# Side-chain swaps in a minibinder against a MobA/MobL protein

The target was a MobA/MobL protein from Alphaproteobacteria, possibly a single domain of it: MAQYRFSAQVISRRDGRSAVAAAAYRAGERLHDERLDMPFDYARRDGVEHSEILLPEGAPARFADRHIVWNAVEAVERRSDAQVAREVQLSLPHELTFEQRLELVRDFARTAFTDRGMIADIALHRPDRHGDERNFHAHILLTTRAIAGESFG

The starting binder had 63 residues: MKKSAWQKRFEEGLEKIFNGGMSAKELKEFIDKAFLEYIYEFLKKKFPEYPELIKELEKKLKQ

Folding the sequences together gives this model.
Amino acid sequence: MAQYRFSAQVISRRDGRSAVAAAAYRAGERLHDERLDMPFDYARRDGVEHSEILLPEGAPARFADRHIVWNAVEAVERRSDAQVAREVQLSLPHELTFEQRLELVRDFARTAFTDRGMIADIALHRPDRHGDERNFHAHILLTTRAIAGESFG
Amino acid sequence: MKKSAWQKRFEEGLEKIFNGGMSAKELKEFIDKAFLEYIYEFLKKKFPEYPELIKELEKKLKQ
């Protein structure tokens, strides 16, 4: 049986980090960072089973697009040390099917985060090739600011 | 309110992670137990066809 681990971290400009880069990496995608005017390309990353954005009630529908939402997040932050996102990582029971792990992650992300007004960008990953082959896990990238109409407050 | 014990513990732990208020050891134990309790309750409700997994989780929660 797999270990049930949870971890959390802050994504901060102080550490040279970008929310767009963080989202691209976890989803295994290529995204353009409008603030930095550069691409972050992780489309060749192996092991990403699924990614999607979960919106709280009343959020603009366009924020379901990973490029749009994380660039909008970056655009509202003015400070060079801004905390642009939060991330949690959680282990999933390897005994479940993919569909069952997805249902678990969706329920968790809604209960813990989107019901509280955060946007959650979820990504489900297979175990690393050279790690514990039972370590199915998810990343959840979270907005830090409350949604205010068509933007962030 | 309808918040369960795991939700209250989990919310407290997240605030401390994001605001830096707990030692790493205390935080890990606190958060890991809350997350384990969530998985246990979720599986009992949604996927009861895994009785051995559910029993293993129950034992871990008592440790």

The site combined a hydrophobic helical face (target L104, F108, A112 and F113) with neighbouring strands (target F6, A8 and V88) and loops (target M1, Y4 and L96). Target R86, E95, E103, D107 and R116 supplied charge. The binder met this surface with three helices and the loop between helices 2 and 3.

All structures and effects on binding here were computational judgements, not measurements. Each mutant was made from, and compared with, the best design so far, called the incumbent.

## W6Y, Y38L, K46H and F47H

Binder W6, in helix 1, lay against target F108 and T111, while Y38, in helix 2, touched target L104 and F108 and hydrogen-bonded to D107. Binder K46 formed a salt bridge with target E103, and the adjacent loop residue F47 covered target L96, Q100 and E103.

The mutant was predicted to show weaker binding than the incumbent. Binder Y6 lost steady contact, L38 kept only target F108, and the salt bridge disappeared, although H47 hydrogen-bonded to target E103. Reduced aromatic packing was a plausible cause, but no swap was isolated.

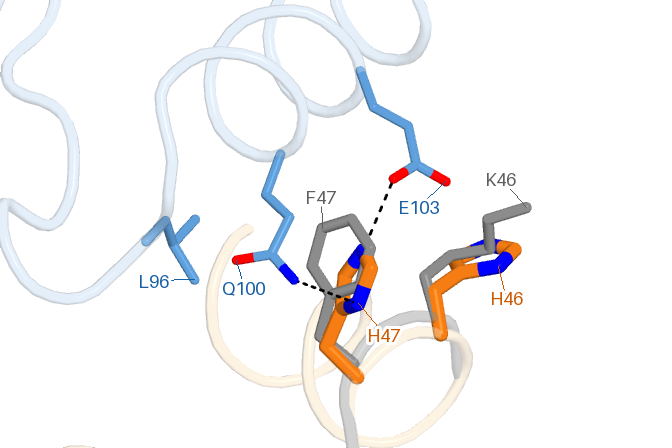
Binder F47H and K46H beside target L96, Q100 and E103, with old side chains gray, new ones orange and target residues blue. These views use one predicted model apiece and draw its polar contacts as dashes; the discussion ignores those that don't recur across predictions.

## L53V

Binder L53, in helix 3, rested against target M1 and E95. Carrying L53V, the modelled complex appeared about as stable as the incumbent, which stayed in place. Valine still reached target E95 but not M1, suggesting that the latter contact was dispensable.

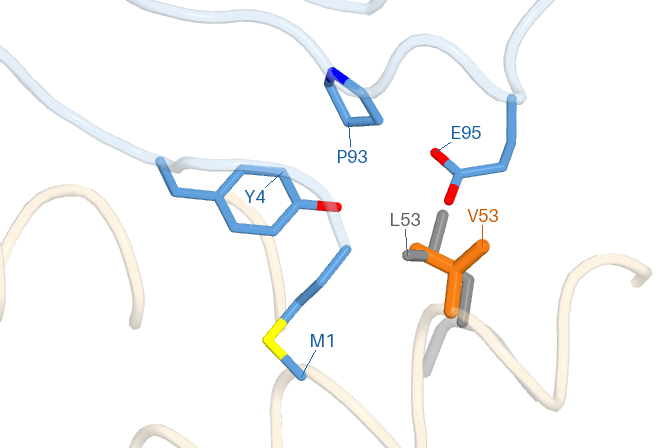
Binder L53V with target M1, Y4, P93 and E95.

## K28I

Binder K28, in helix 2, held its positive charge near target R5. One would have expected the K28I mutant to bind more weakly than the incumbent, going by the computed result. Isoleucine removed the apparent repulsion and made no lasting contact of its own, so the contacts did not explain the loss.

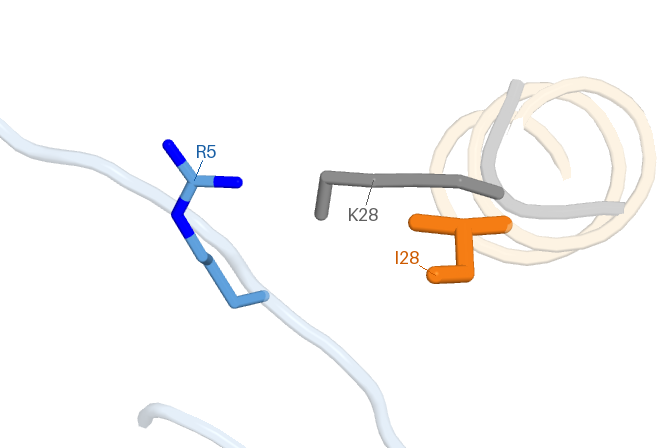
Binder K28I with target R5.

## K60Q

Binder K60, late in helix 3, only grazed target M1. For the K60Q mutant, predicted binding persisted essentially unchanged, and the swap was not kept. Glutamine brushed target M1 and Y4, consistent with a peripheral position.

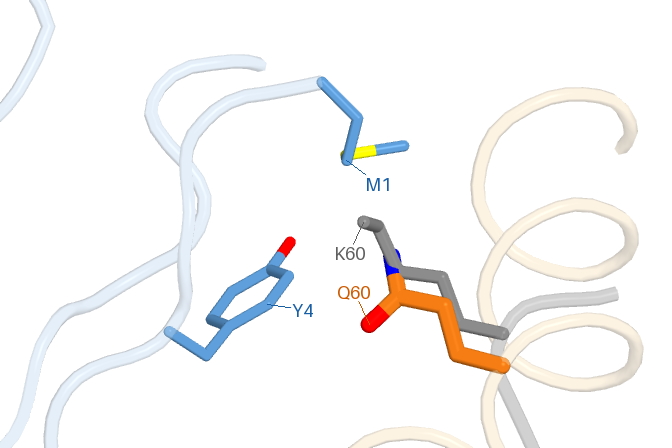
Binder K60Q with target M1 and Y4.

## F18D, I39F and E49H

Binder F18, in helix 1, leaned on target R86, and binder I39, in helix 2, on target Y4. In the binder's loop, E49 hydrogen-bonded to target Q100.

This mutant was predicted to show weaker binding than the incumbent. Binder F39 additionally reached target P93 and L104, but D18 lost steady contact and H49 scarcely met target Q100. Helix 1 also shed contacts with target A8, F108 and F113, which may have outweighed any gain from the larger ring.

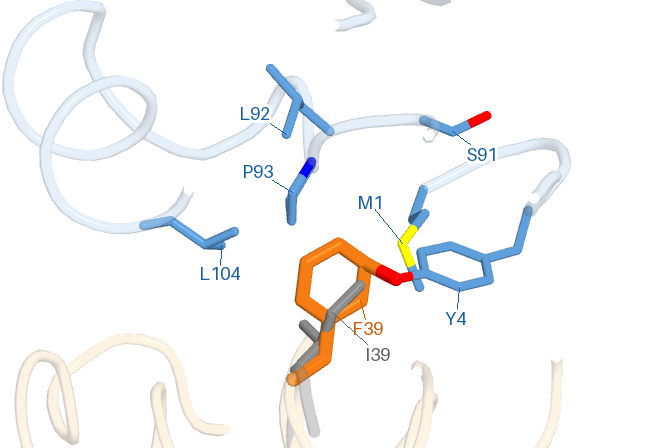
Binder I39F with target residues including Y4, P93 and L104.

## Y38K, Y50F and L57R

Binder Y38 engaged target L104, D107 and F108. Binder Y50, in the loop, lay over target E95, L96 and Q100, hydrogen-bonding to Q100 and the E95 backbone. Binder L57, in helix 3, touched target Y4.

With these swaps, the computed complex appeared far less stable than the incumbent. The binder could not be placed reliably, so no new contacts could be read. Losing one ring and both tyrosine hydroxyls while adding charge at packing positions may have been too disruptive.

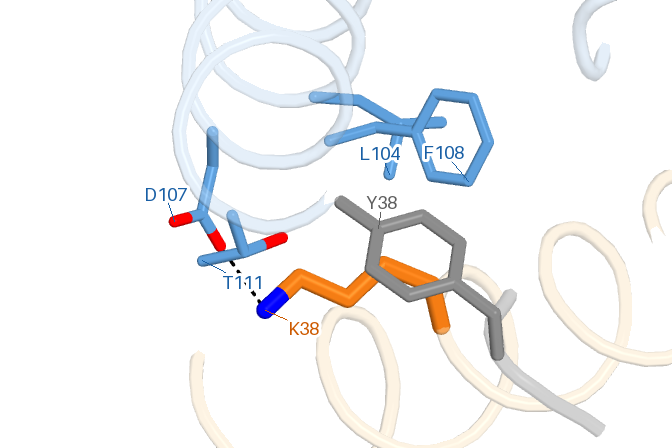
Binder Y38K with target L104, D107, F108 and T111.

## D32V

Binder D32, in helix 2, hydrogen-bonded to the backbone of target F6. The D32V mutant was expected to bind more tightly, and it became the incumbent.

Valine traded that bond for nonpolar contact with target F6, and binder Y38 rearranged its hydrogen bonds, gaining one to target T111. A carboxylate is costly to strip of water, so a hydrophobic side chain probably suited this aromatic neighbourhood better.

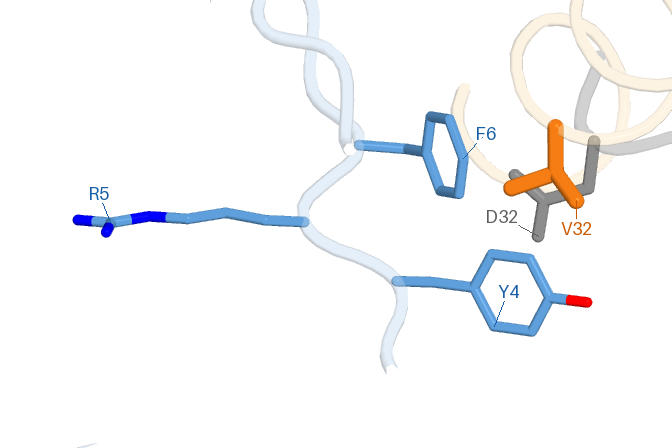
Binder D32V with target Y4, R5 and F6.

## F10L, L27Q and V32L

Binder F10, in helix 1, nestled against target F108, A112 and F113. In helix 2, binder L27 skimmed target A8, and binder V32 touched target F6.

Predicted binding improved, and all three swaps were carried forward. Binder L32 spanned target Y4, R5 and F6, binder L10 met target F6 and F108, and Q27 had no stable partner. Binder L14 also gained target V88. Longer reach at position 32 may have helped, though the credit could not be divided.

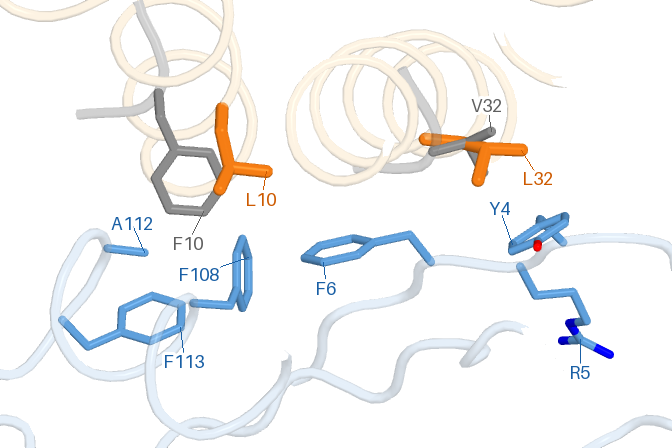
Binder F10L and V32L with target Y4, R5, F6, F108, A112 and F113.

## Q7M, I17K and N19V

All three positions lay in helix 1. Binder Q7 hydrogen-bonded to the backbone of target T111, I17 touched target A8, and N19 grazed target R86.

The mutant was expected to show weaker binding than the incumbent. Binder M7 lay against target T111 and A112 without the hydrogen bond, K17 still met target A8, and V19 made no lasting contact. The missing bond may have mattered, as may lost packing of binder L14 with target V88 and binder L32 with target F6.

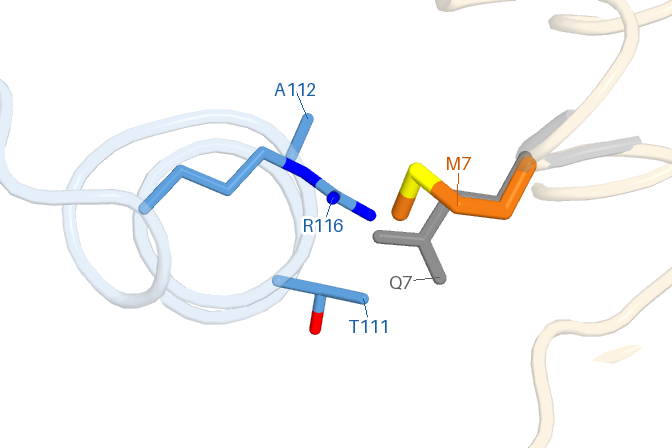
Binder Q7M with target T111, A112 and R116.

## Q7E, L10F and L32D

Binder Q7 bonded to the backbone of target T111, L10 touched target F6 and F108, and binder L32 covered target Y4, R5 and F6. Carrying these swaps, the modelled complex appeared far less stable than the incumbent.

Binder E7 still touched target T111, but a charged glutamate cannot donate a hydrogen bond as glutamine does. Binder F10 and D32 resumed their starting contacts. Given the D32V result, the returning aspartate likely explained part of the loss.

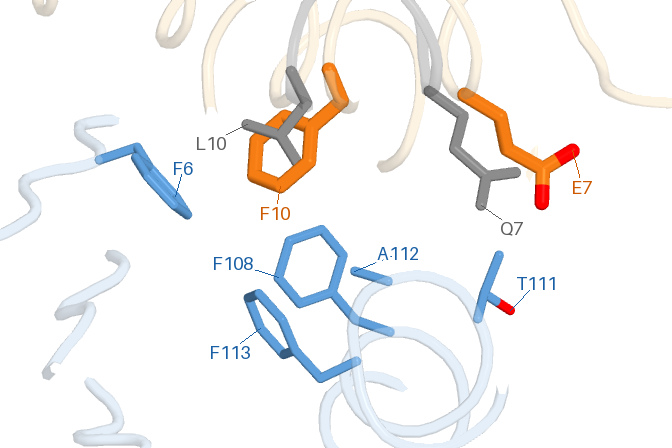
Binder L10F and Q7E with target F6, F108, T111, A112 and F113.

## G21K, I31L, F35G and L57A

Binder G21, in a loop, and L57 had no steady partners in the incumbent. In helix 2, binder I31 touched target F6, and binder F35 sat against target F6, L90 and F108.

This mutant was expected to bind more tightly, and it became the incumbent. Binder L31 reached target F6 and S7, binder A57 met target M1, K21 stayed free, and G35 hardly reached the target. Binder W6 and L10 gained target A112, although L10 left target F6 and F108. Removing a bulky ring may have let the helices settle differently, but no single swap could be credited.

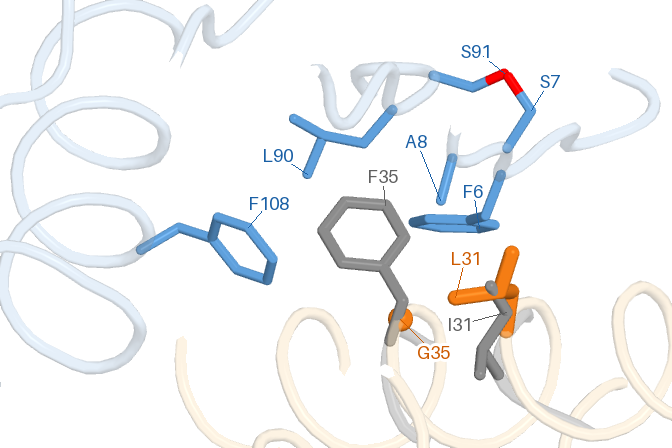
Binder F35G and I31L with target residues including F6, S7, L90 and F108.

## L36A

Binder L36, in helix 2, pressed against target Y4. For the L36A mutant, predicted binding deteriorated sharply. Alanine scarcely reached that ring, and binder W6 lost target F108, T111 and A112, despite new contacts by binder L10 and I39. The leucine probably helped to seat the whole binder.

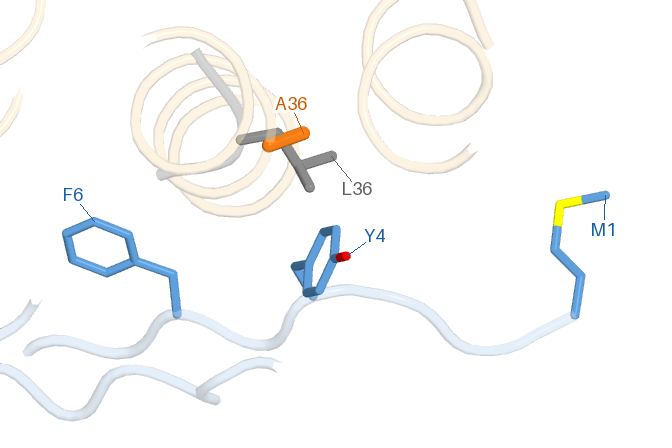
Binder L36A with target M1, Y4 and F6.

## E15F, E49K, Y50Q and K60A

Binder E15, in helix 1, formed a salt bridge with target R86. Binder E49 grazed target Q100, Y50 covered target E95, L96 and Q100, and binder K60 now rested on target M1.

The mutant was predicted to show weaker binding than the incumbent. Binder Q50 kept the hydrogen bond to target Q100 but lost the ring's packing, and the other new residues found no steady partners. That packing and the salt bridge were the likeliest costs.

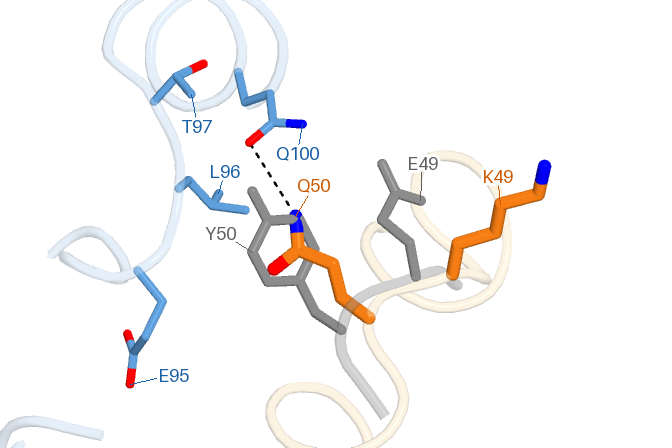
Binder Y50Q and E49K with target E95, L96, T97 and Q100.

## K60I

Binder K60 lay against target M1. Carrying K60I, the computed complex appeared about as stable as the incumbent, which was retained. Isoleucine only brushed target M1, and, as with K60Q, the position seemed to contribute little.

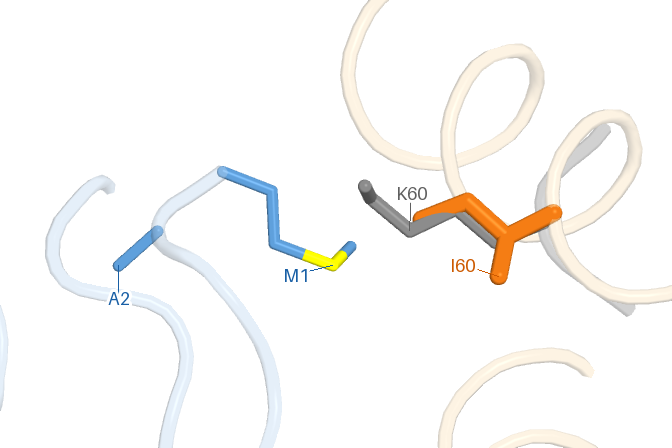
Binder K60I with target M1 and A2.

## E11A, F42Y, K46L and Y50F

Binder E11, in helix 1, formed a salt bridge with target R116. In helix 2, binder F42 covered target E103, L104 and D107, while binder K46 grazed target E103. Binder Y50 touched target E95 and L96 and hydrogen-bonded to target Q100.

This mutant was expected to bind more weakly than the incumbent. Binder A11 touched target R116 without pairing charges, Y42 and L46 lost target E103, and F50 kept target E95 and L96 but not Q100. The lost polar interactions plausibly contributed.

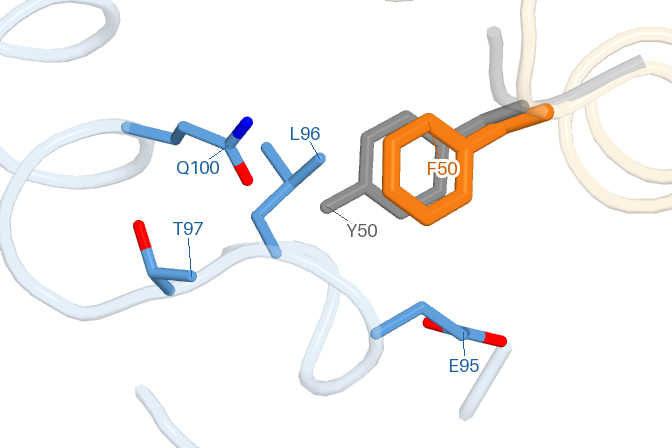
Binder Y50F with target E95, L96, T97 and Q100.

## F18Q

Binder F18 now lay across target A8, Q9, V10 and R86. For the F18Q mutant, predicted binding deteriorated greatly.

Glutamine hydrogen-bonded to target Q83 and R86, but the ring's packing vanished, along with the salt bridge from binder E15 and the contact of binder L14 with target V88. The new hydrogen bonds apparently could not replace a broad nonpolar surface.

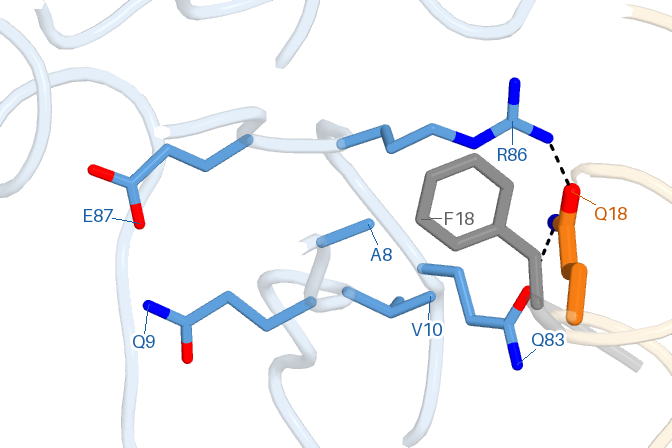
Binder F18Q with target A8, Q9, V10, Q83, R86 and E87.

## L14Y, F18L, L53F and K60L

In helix 1, binder L14 touched target V88 and F113, and binder F18 covered target A8, Q9, V10 and R86. In helix 3, binder L53 met target M1, P93 and E95, and binder K60 met target M1.

The mutant was predicted to show far weaker binding than the incumbent. No trustworthy arrangement emerged, so contacts offered no explanation. Crowding at binder positions 14 and 53 and loss of the ring at 18 were possibilities.

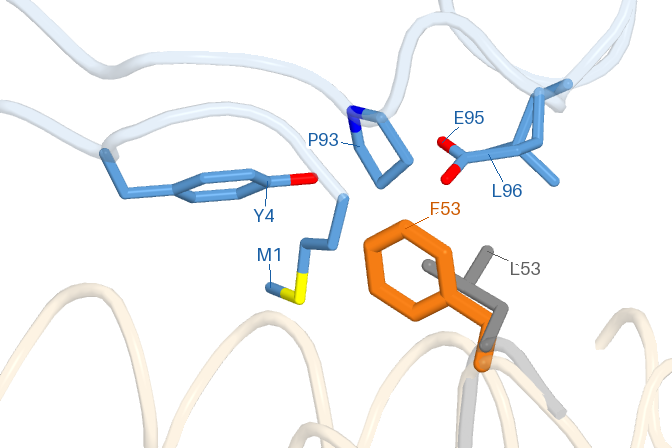
Binder L53F, overlaid on the incumbent's pose, with target M1, Y4, P93, E95 and L96.

## The final design

The best design carried F10L, G21K, L27Q, I31L, D32L (by way of valine), F35G and L57A, and was predicted to bind far better than the start, with a confidently modelled interface.

Its sequence was: MKKSAWQKRLEEGLEKIFNGKMSAKEQKEFLLKAGLEYIYEFLKKKFPEYPELIKEAEKKLKQ

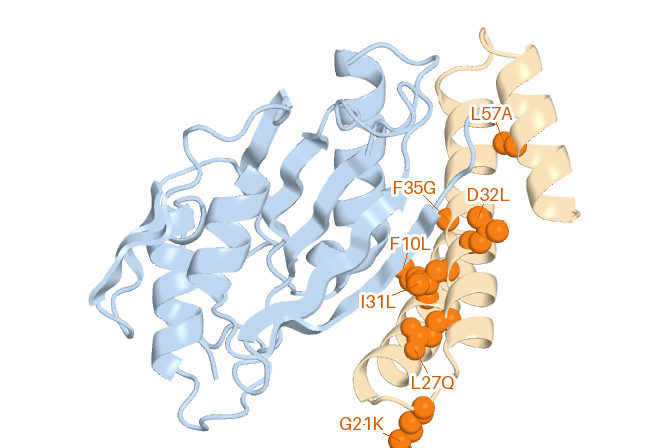
The whole final complex, with the target pale blue, the binder pale orange and side chains that differ from the start as orange spheres.

## What this target wanted from a binder

The predictions favored hydrophobic cover for the target's N-terminal segment. Single swaps gave the clearest evidence: phenylalanine at binder position 18 for target A8, V10 and R86, an aliphatic residue at 32 for target F6, and leucine at 36 for target Y4.

Combined swaps suggested, less firmly, keeping binder W6, Y38, F42 and F47 along the target's helical face, leucine at 14, and both ring and hydroxyl at Y50. They also favored a hydrogen-bond donor at binder position 7 and glutamates at 11 and 15, opposite target R116 and R86. Binder position 60 was tolerant, 53 accepted valine, and 35 needed no ring alongside its accompanying swaps.

The predictions argued against aspartate at binder position 32, polar residues at 18, alanine at 36 and, for reasons the contacts left unclear, isoleucine in place of K28.